Mutations in a minibinder against a putative tRNA methyltransferase

The target is a putative tRNA (cytidine(34)-2'-O)-methyltransferase from the PVC group.

Target sequence: MNVSLVLVHPEIPHNTGAIGRVCVALDMRLHLIQPLGFNLRDRHLRRAGLDYWEHLDLTLHRSWEQFLETEQPSALCMVSSKGTRSCYDYHFKPGTHIVLGSESGGFPEPLYTTYAGQLVNIPMPGPHARCLNLATAAAIVAYEAFRQLARPNNLEESTA

Starting binder sequence: MDSLFKSFEDMIRNIREQLKENPGLTAEEIFERMVEELKENNIRLSELYAEDLLEAYREAAEER

Predicted starting complex, target first:
Amino acid sequence: MNVSLVLVHPEIPHNTGAIGRVCVALDMRLHLIQPLGFNLRDRHLRRAGLDYWEHLDLTLHRSWEQFLETEQPSALCMVSSKGTRSCYDYHFKPGTHIVLGSESGGFPEPLYTTYAGQLVNIPMPGPHARCLNLATAAAIVAYEAFRQLARPNNLEESTA
Amino acid sequence: MDSLFKSFEDMIRNIREQLKENPGLTAEEIFERMVEELKENNIRLSELYAEDLLEAYREAAEER
Repeated sequence: MNVSLVLVHPEIPHNTGAIGRVCVALDMRLHLIQPLGFNLRDRHLRRAGLDYWEHLDLTLHRSWEQFLETEQPSALCMVSSKGTRSCYDYHFKPGTHIVLGSESGGFPEPLYTTYAGQLVNIPMPGPHARCLNLATAAAIVAYEAFRQLARPNNLEESTA
Repeated sequence: MDSLFKSFEDMIRNIREQLKENPGLTAEEIFERMVEELKENNIRLSELYAEDLLEAYREAAEER
């Protein structure tokens, strides 16, 4: 379905590992933008044996700017609680990159300014809602993209 | 996320250590070892990042 996940400065290896499993389940590529908060050899990245990790398409990038230059993404879905558009209202297309920030700080400040019109939230109507775990947020948005794009005649359904 | 995270600077620091520990290896050989190790873990470097690292390896080897 040609959708990718991008993690900007992820800090917790367990979350990145869980997101890797989502990528394998959905046949999505994973991009990591350094700096990371963990060593790439951390065993917490590959927890449940090597079966998932063997199939993961993971690319490491020095910086956000090099990621843009190398991948030239056709669309960016910037997941943030600061966004006013719901992920359920976002129109996913082939070539979309779903972008998430760090566990502690979200995106670097310039990215909020540059991509203000592309910020997308996850609705949390509960009266005690707090920030979602990074892997949880990634899975929600990735599976919404899958729901929109995996329809048999996958053309106008995402506009409903 | 300070001294424990992986970054370009941390990779360069590791390169300098590898050059000291392996005075008979070229920058290209040490770089290739790192790339092979990443591939064994199913991790690729982007093309631009690989170019930056190789250039930095060569500069560090000239300082040796």

All structures and binding effects described here are computed, and none has been measured.

Trial 1 makes L4Q+N41L in the starting binder, the initial reference. L4, in the N-terminal loop, only grazes target N39. N41, in helix 2, lies against target R46 and hydrogen bonds to it, and its backbone bonds to target W53. The pair is favored by the calculation and becomes the reference. Q4 has no lasting target contact, while L41 keeps the W53 bond and trades R46 for target L40. The backbone of binder M1 also gains a bond to target N39. The nonpolar leucine pairing may explain the gain, but neither mutation is tested alone.

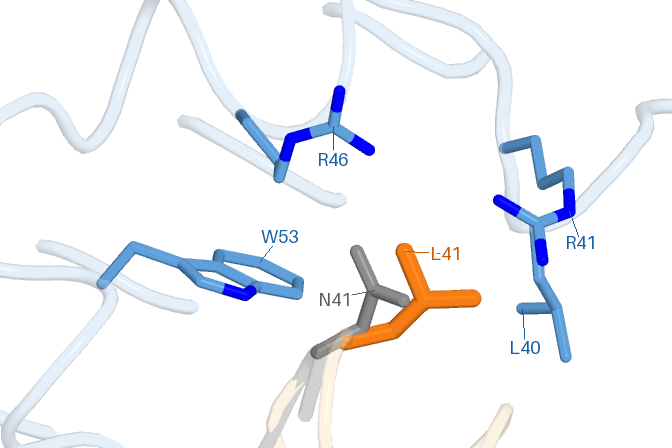
N41L with target L40, R41, R46 and W53, showing the old side chain in gray, the new one in orange and target residues in blue. In every panel, a dashed line is a polar contact in that particular model; some don't hold up in repeat predictions, and the text doesn't count them.

Trial 2 is L48E, in helix 3, where the leucine rests against target E69. Computed binding goes down, and L48 stays. The glutamate touches target Q66 but also sits close to E69, so repulsion between like charges is the likely cost.

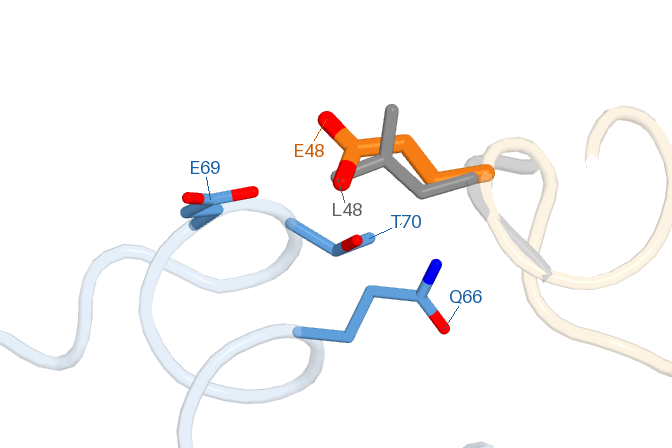
L48E with target Q66, E69 and T70.

Trial 3 is S7N+Y49L. Loop residue S7 touches target P35, while Y49, in helix 3, hydrogen bonds to target Q34 and lies against Q34, L60, H61 and R62. Computed binding is about the same, and the reference stands. N7 still touches P35, and L49 keeps its neighbors except Q34. Elsewhere, binder L48 gains target Q66, while binder M1, F5 and L41 lose contacts with target N39, Q34 and L40, respectively. Leucine probably preserves enough nonpolar surface to make the tyrosine hydroxyl dispensable, at least alongside N7.

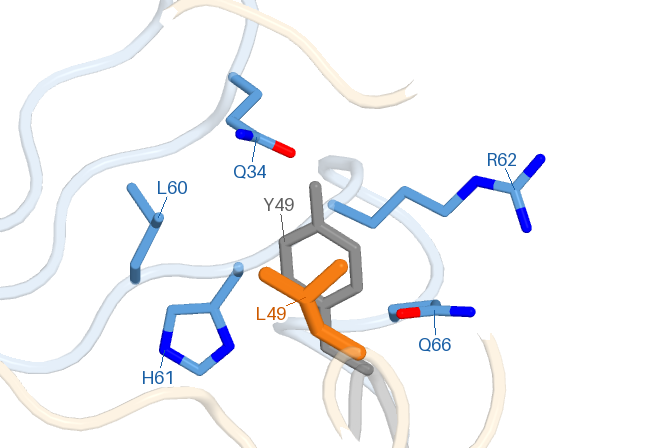
Y49L with target Q34, L60, H61, R62 and Q66.

Trial 4 is M1W+L38P. The backbone of M1 bonds to target N39, and L38, in helix 2, only brushes target L40. The pair is predicted to destabilize the complex greatly and is dropped. Neither new residue holds a contact with the target. Proline lacks the amide hydrogen needed within a helix and may distort helix 2, though the tryptophan could share the blame.

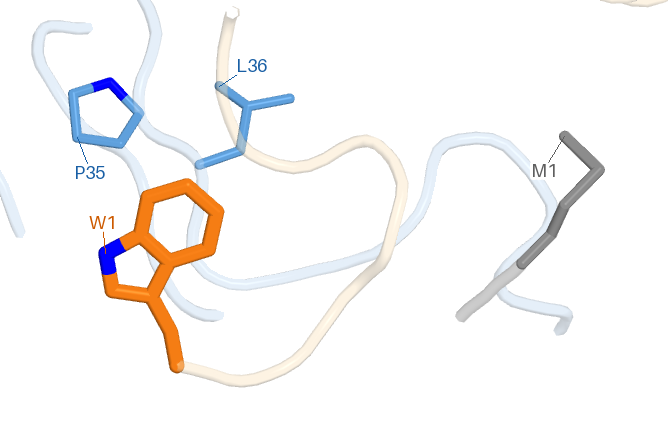
M1W with target P35 and L36, the old binder laid onto the new pose.

Trial 5 makes L38R alone, replacing the same leucine at the edge of target L40. It is strongly disfavored by the calculation, so L38 remains. R38 finds no stable partner on the target. Binder L41 loses target L40, while binder F5 and N42 pick up target L60 and E54. These shifts hardly explain so large a drop. L38 may instead support the binder's own fold, a role that neither arginine nor proline would fill well.

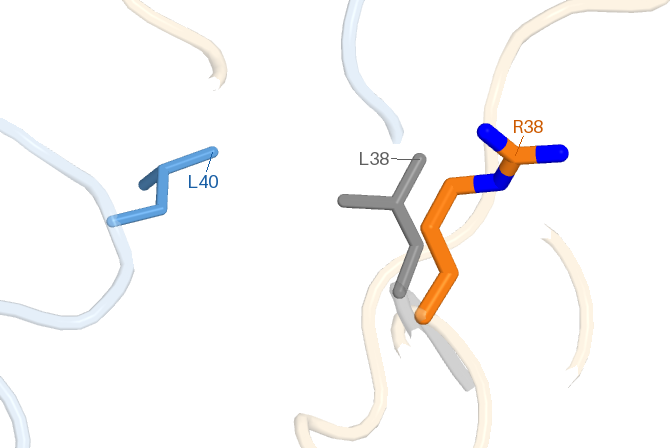
L38R with target L40.

Trial 6 is L45M+S46G, in the loop between helices 2 and 3. L45 sits against target L60, while S46 pairs with the L60 backbone and touches target H61. Computed binding falls, and the reference is kept. M45 only skims target T59 and L60, and G46 retains the backbone bond but loses H61. Binder S3 and Q4 replace M1 in bonding to target N39, and the Y49 backbone gains a bond to target Q66. Looser packing or glycine's flexibility could be responsible, and the trial cannot separate them.

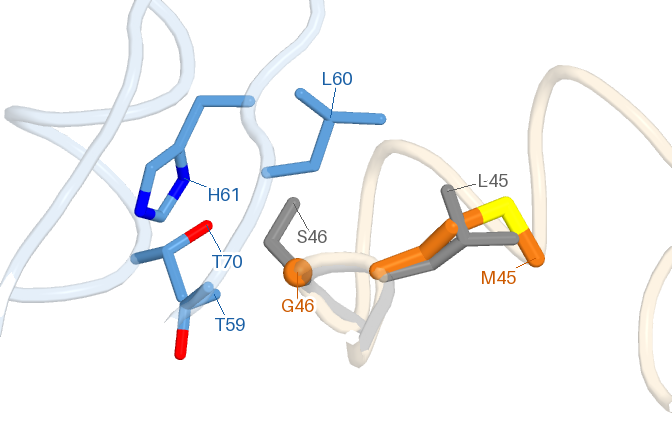
L45M+S46G with target T59, L60, H61 and T70.

Trial 7 is R44K, in the same loop. R44 forms a salt bridge with target D57, a hydrogen bond to T59 and backbone bonds with the strand residues L58 and L60. The calculation shows no clear preference, and R44 stays. Lysine keeps the salt bridge and backbone pairing, while the T59 bond and the bond from binder M1 to target N39 disappear. The positive charge and strand pairing seem to matter more than the bond to T59.

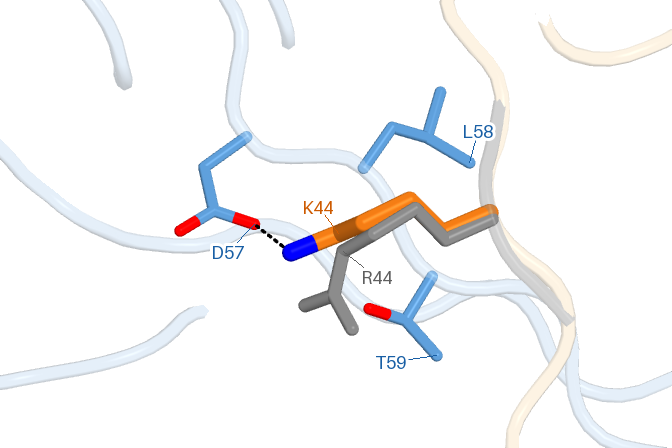
R44K with target D57, L58 and T59.

Trial 8 is N42Y+S46L. Loop residue N42 hydrogen bonds to the backbone of target W53, E54 and L56, and S46 meets target L60 and H61. Computed binding drops sharply, and the pair is discarded. The binder has no reliable predicted placement, so its contacts cannot be read. Both side chains are larger than before, and either might crowd the target.

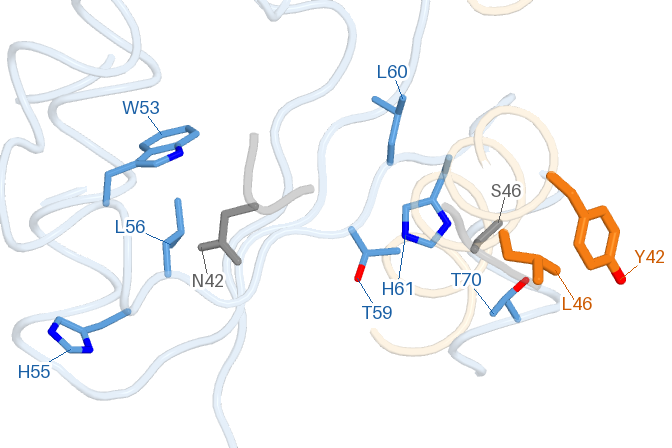
N42Y+S46L laid onto the reference pose, with target W53, H55, L56, T59, L60, H61 and T70.

Trial 9 is E47D, at a helix 3 position with no persistent target contact. Computed binding is essentially unchanged, and E47 is retained. Aspartate also stays clear of the target and carries the same charge, which fits the lack of effect.

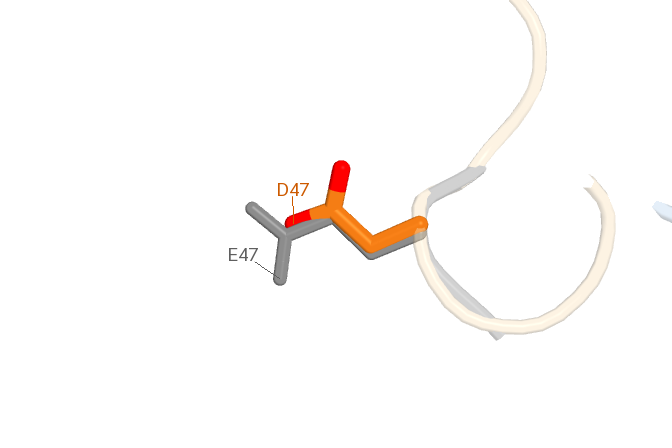
E47D, with no target residue close enough to be drawn.

Trial 10 is R44D+S46A. R44 forms the salt bridge to target D57, S46 touches target H61, and both pair with the target strand through their backbones. The calculation strongly disfavors the pair, and the reference holds. The position of the binder becomes uncertain. An aspartate facing D57 would turn attraction into repulsion, which fits the tolerance for lysine, but loss of the serine hydroxyl may also contribute.

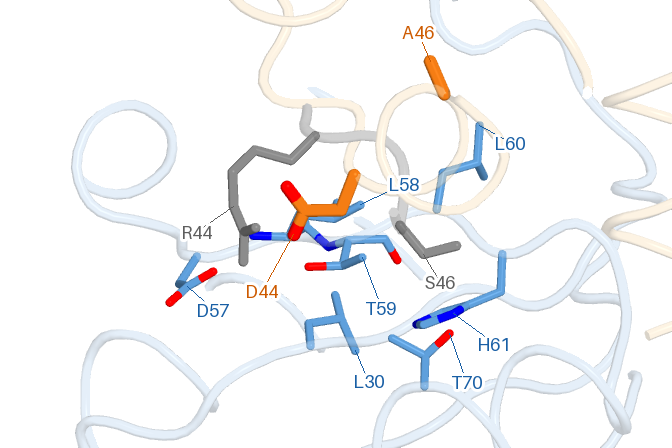
R44D+S46A laid onto the reference pose, with target L30, D57, L58, T59, L60, H61 and T70.

Trial 11 is L41M. The leucine touches target L40, and its backbone bonds to target W53. The predicted stability of the complex hardly changes, so L41 stays. Methionine keeps the W53 bond and leans on target R41 instead of L40. One nonpolar contact apparently substitutes for another.

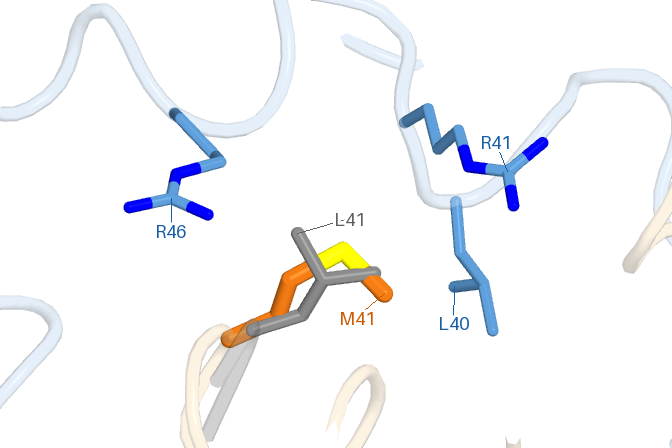
L41M with target L40, R41 and R46.

Trial 12 is N42H, replacing the asparagine that bonds to the backbone of target W53, E54 and L56. The calculation rates the two about equally, and N42 is kept. Histidine gives up those bonds and rests against W53 and E54. Contact with its ring may offset the loss, so the asparagine's bonds do not appear essential.

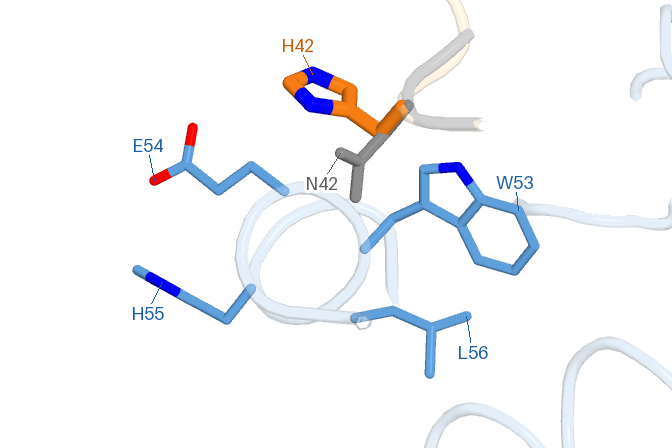
N42H with target W53, E54, H55 and L56.

Trial 13 makes S46L alone, where the serine pairs with the backbone of target L60 and touches H61. It is predicted to destabilize the complex severely and is not kept. Again no dependable binding arrangement emerges. Leucine is probably too bulky for a position held so close to the target strand. This mutation is enough to account for trial 8, leaving the effect of N42Y unknown.

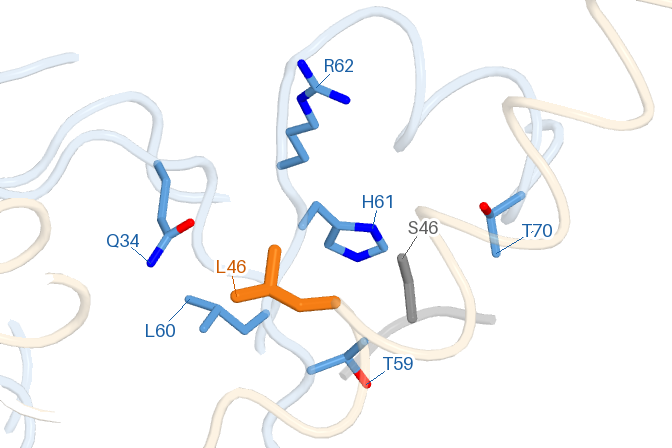
S46L laid onto the reference pose, with target Q34, T59, L60, H61, R62 and T70.

Trial 14 is F5Y, in the N-terminal loop. F5 lies against target L40, and its backbone bonds to target Q34. Computed binding stays level, and the reference is unchanged. Tyrosine keeps both interactions, although binder M1 loses its bond to target N39. The shared aromatic ring probably does the work, with the hydroxyl adding little.

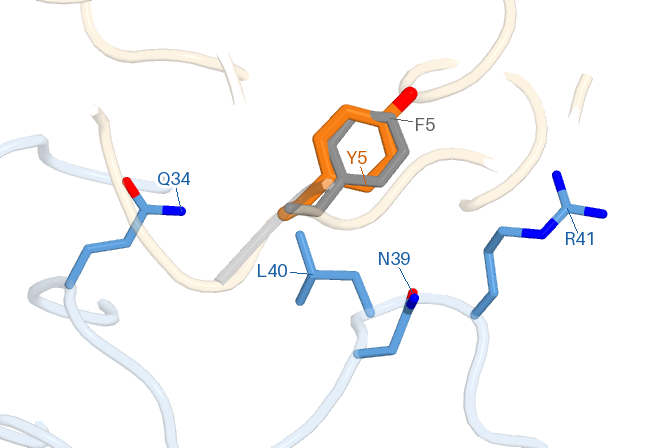
F5Y with target Q34, N39, L40 and R41.

Trial 15 is D2L, in the same loop, where the backbone of D2 bonds to target N39. Computed binding goes up, and this design becomes the reference. L2 lies against target R41, binder F5 shifts from target L40 to L60, and binder M1 loses its bond to N39. Leucine may cover the nonpolar stem of the arginine and let the loop settle more favorably.

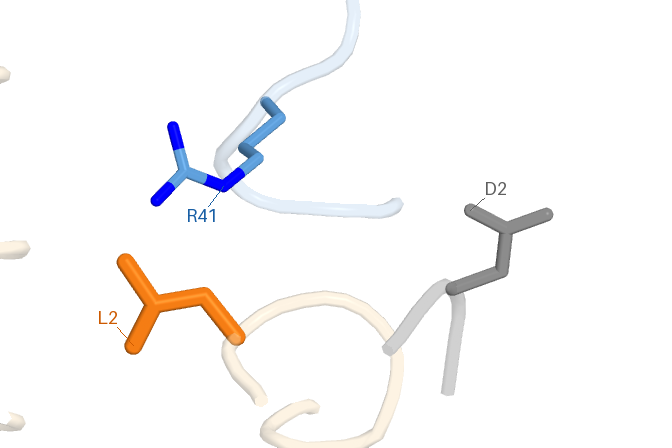
D2L with target R41, the old binder laid onto the new pose.

Trial 16 makes E47D in the reference that now carries L2, and E47 still has no regular contact with the target. This time the mutation is disfavored by the calculation, so E47 remains. D47 makes no lasting contact either. Binder F5 loses target L60, binder L41 gains target R41, and the Y49 backbone bonds to target Q66. These indirect changes do not clearly explain the difference from trial 9.

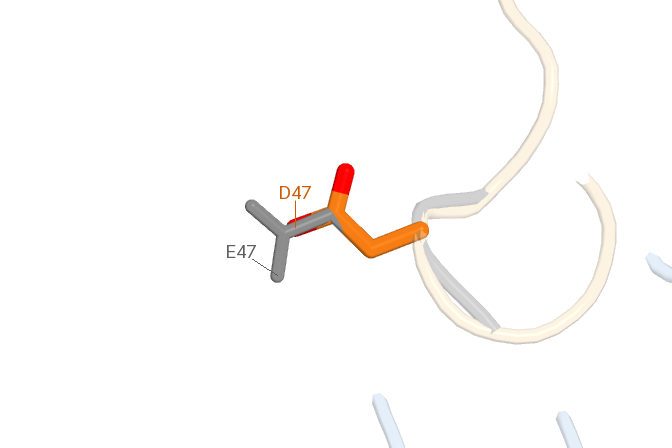
E47D in the design carrying L2, with no target residue near enough to be drawn.

The best design comes from trial 15 and carries D2L+L4Q+N41L. Its computed binding is far better than that of the starting binder, and its interface is predicted with confidence.

Final binder sequence: MLSQFKSFEDMIRNIREQLKENPGLTAEEIFERMVEELKELNIRLSELYAEDLLEAYREAAEER

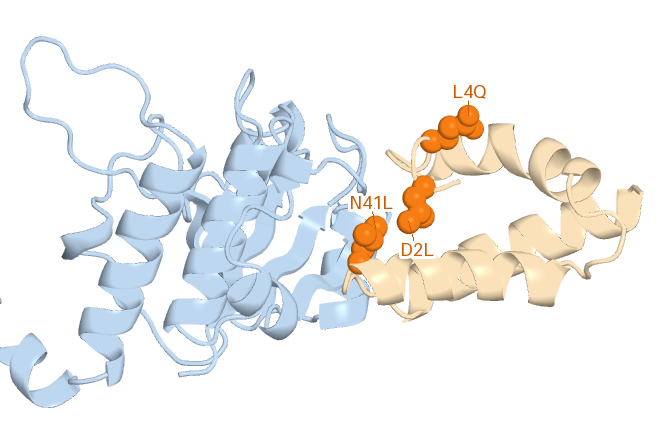
The final complex, with the target in pale blue, the binder in pale orange and side chains that differ from the start as orange spheres.

The predictions favor a binder whose loop at positions 43 to 46 runs along the target strand from D57 to H61, pairing with the backbone of L58 and L60. They favor arginine or lysine at binder position 44, opposite target D57, and a small serine at 46. Binder I43 and L45 supply nonpolar contact with target L40, L58 and L60.

Around this core, the favored binder side chains are leucine at 2 against target R41, leucine or methionine at 41, an aromatic ring at 5, asparagine or histidine at 42, and leucine at 48. Position 49 covers target L60, H61 and R62 with tyrosine, or with leucine in the one pairing tried. The backbone bond from binder K6 to target L36 and the salt bridges from binder E37 and D52 to target R41 and R62 persist, but their importance is untested.

The predictions argue against bulk at binder position 46, a negative charge facing target E69 and probably D57, and replacing binder L38 with arginine or probably proline. They also favor keeping binder E47 once L2 is present, so even residues with little target contact deserve care.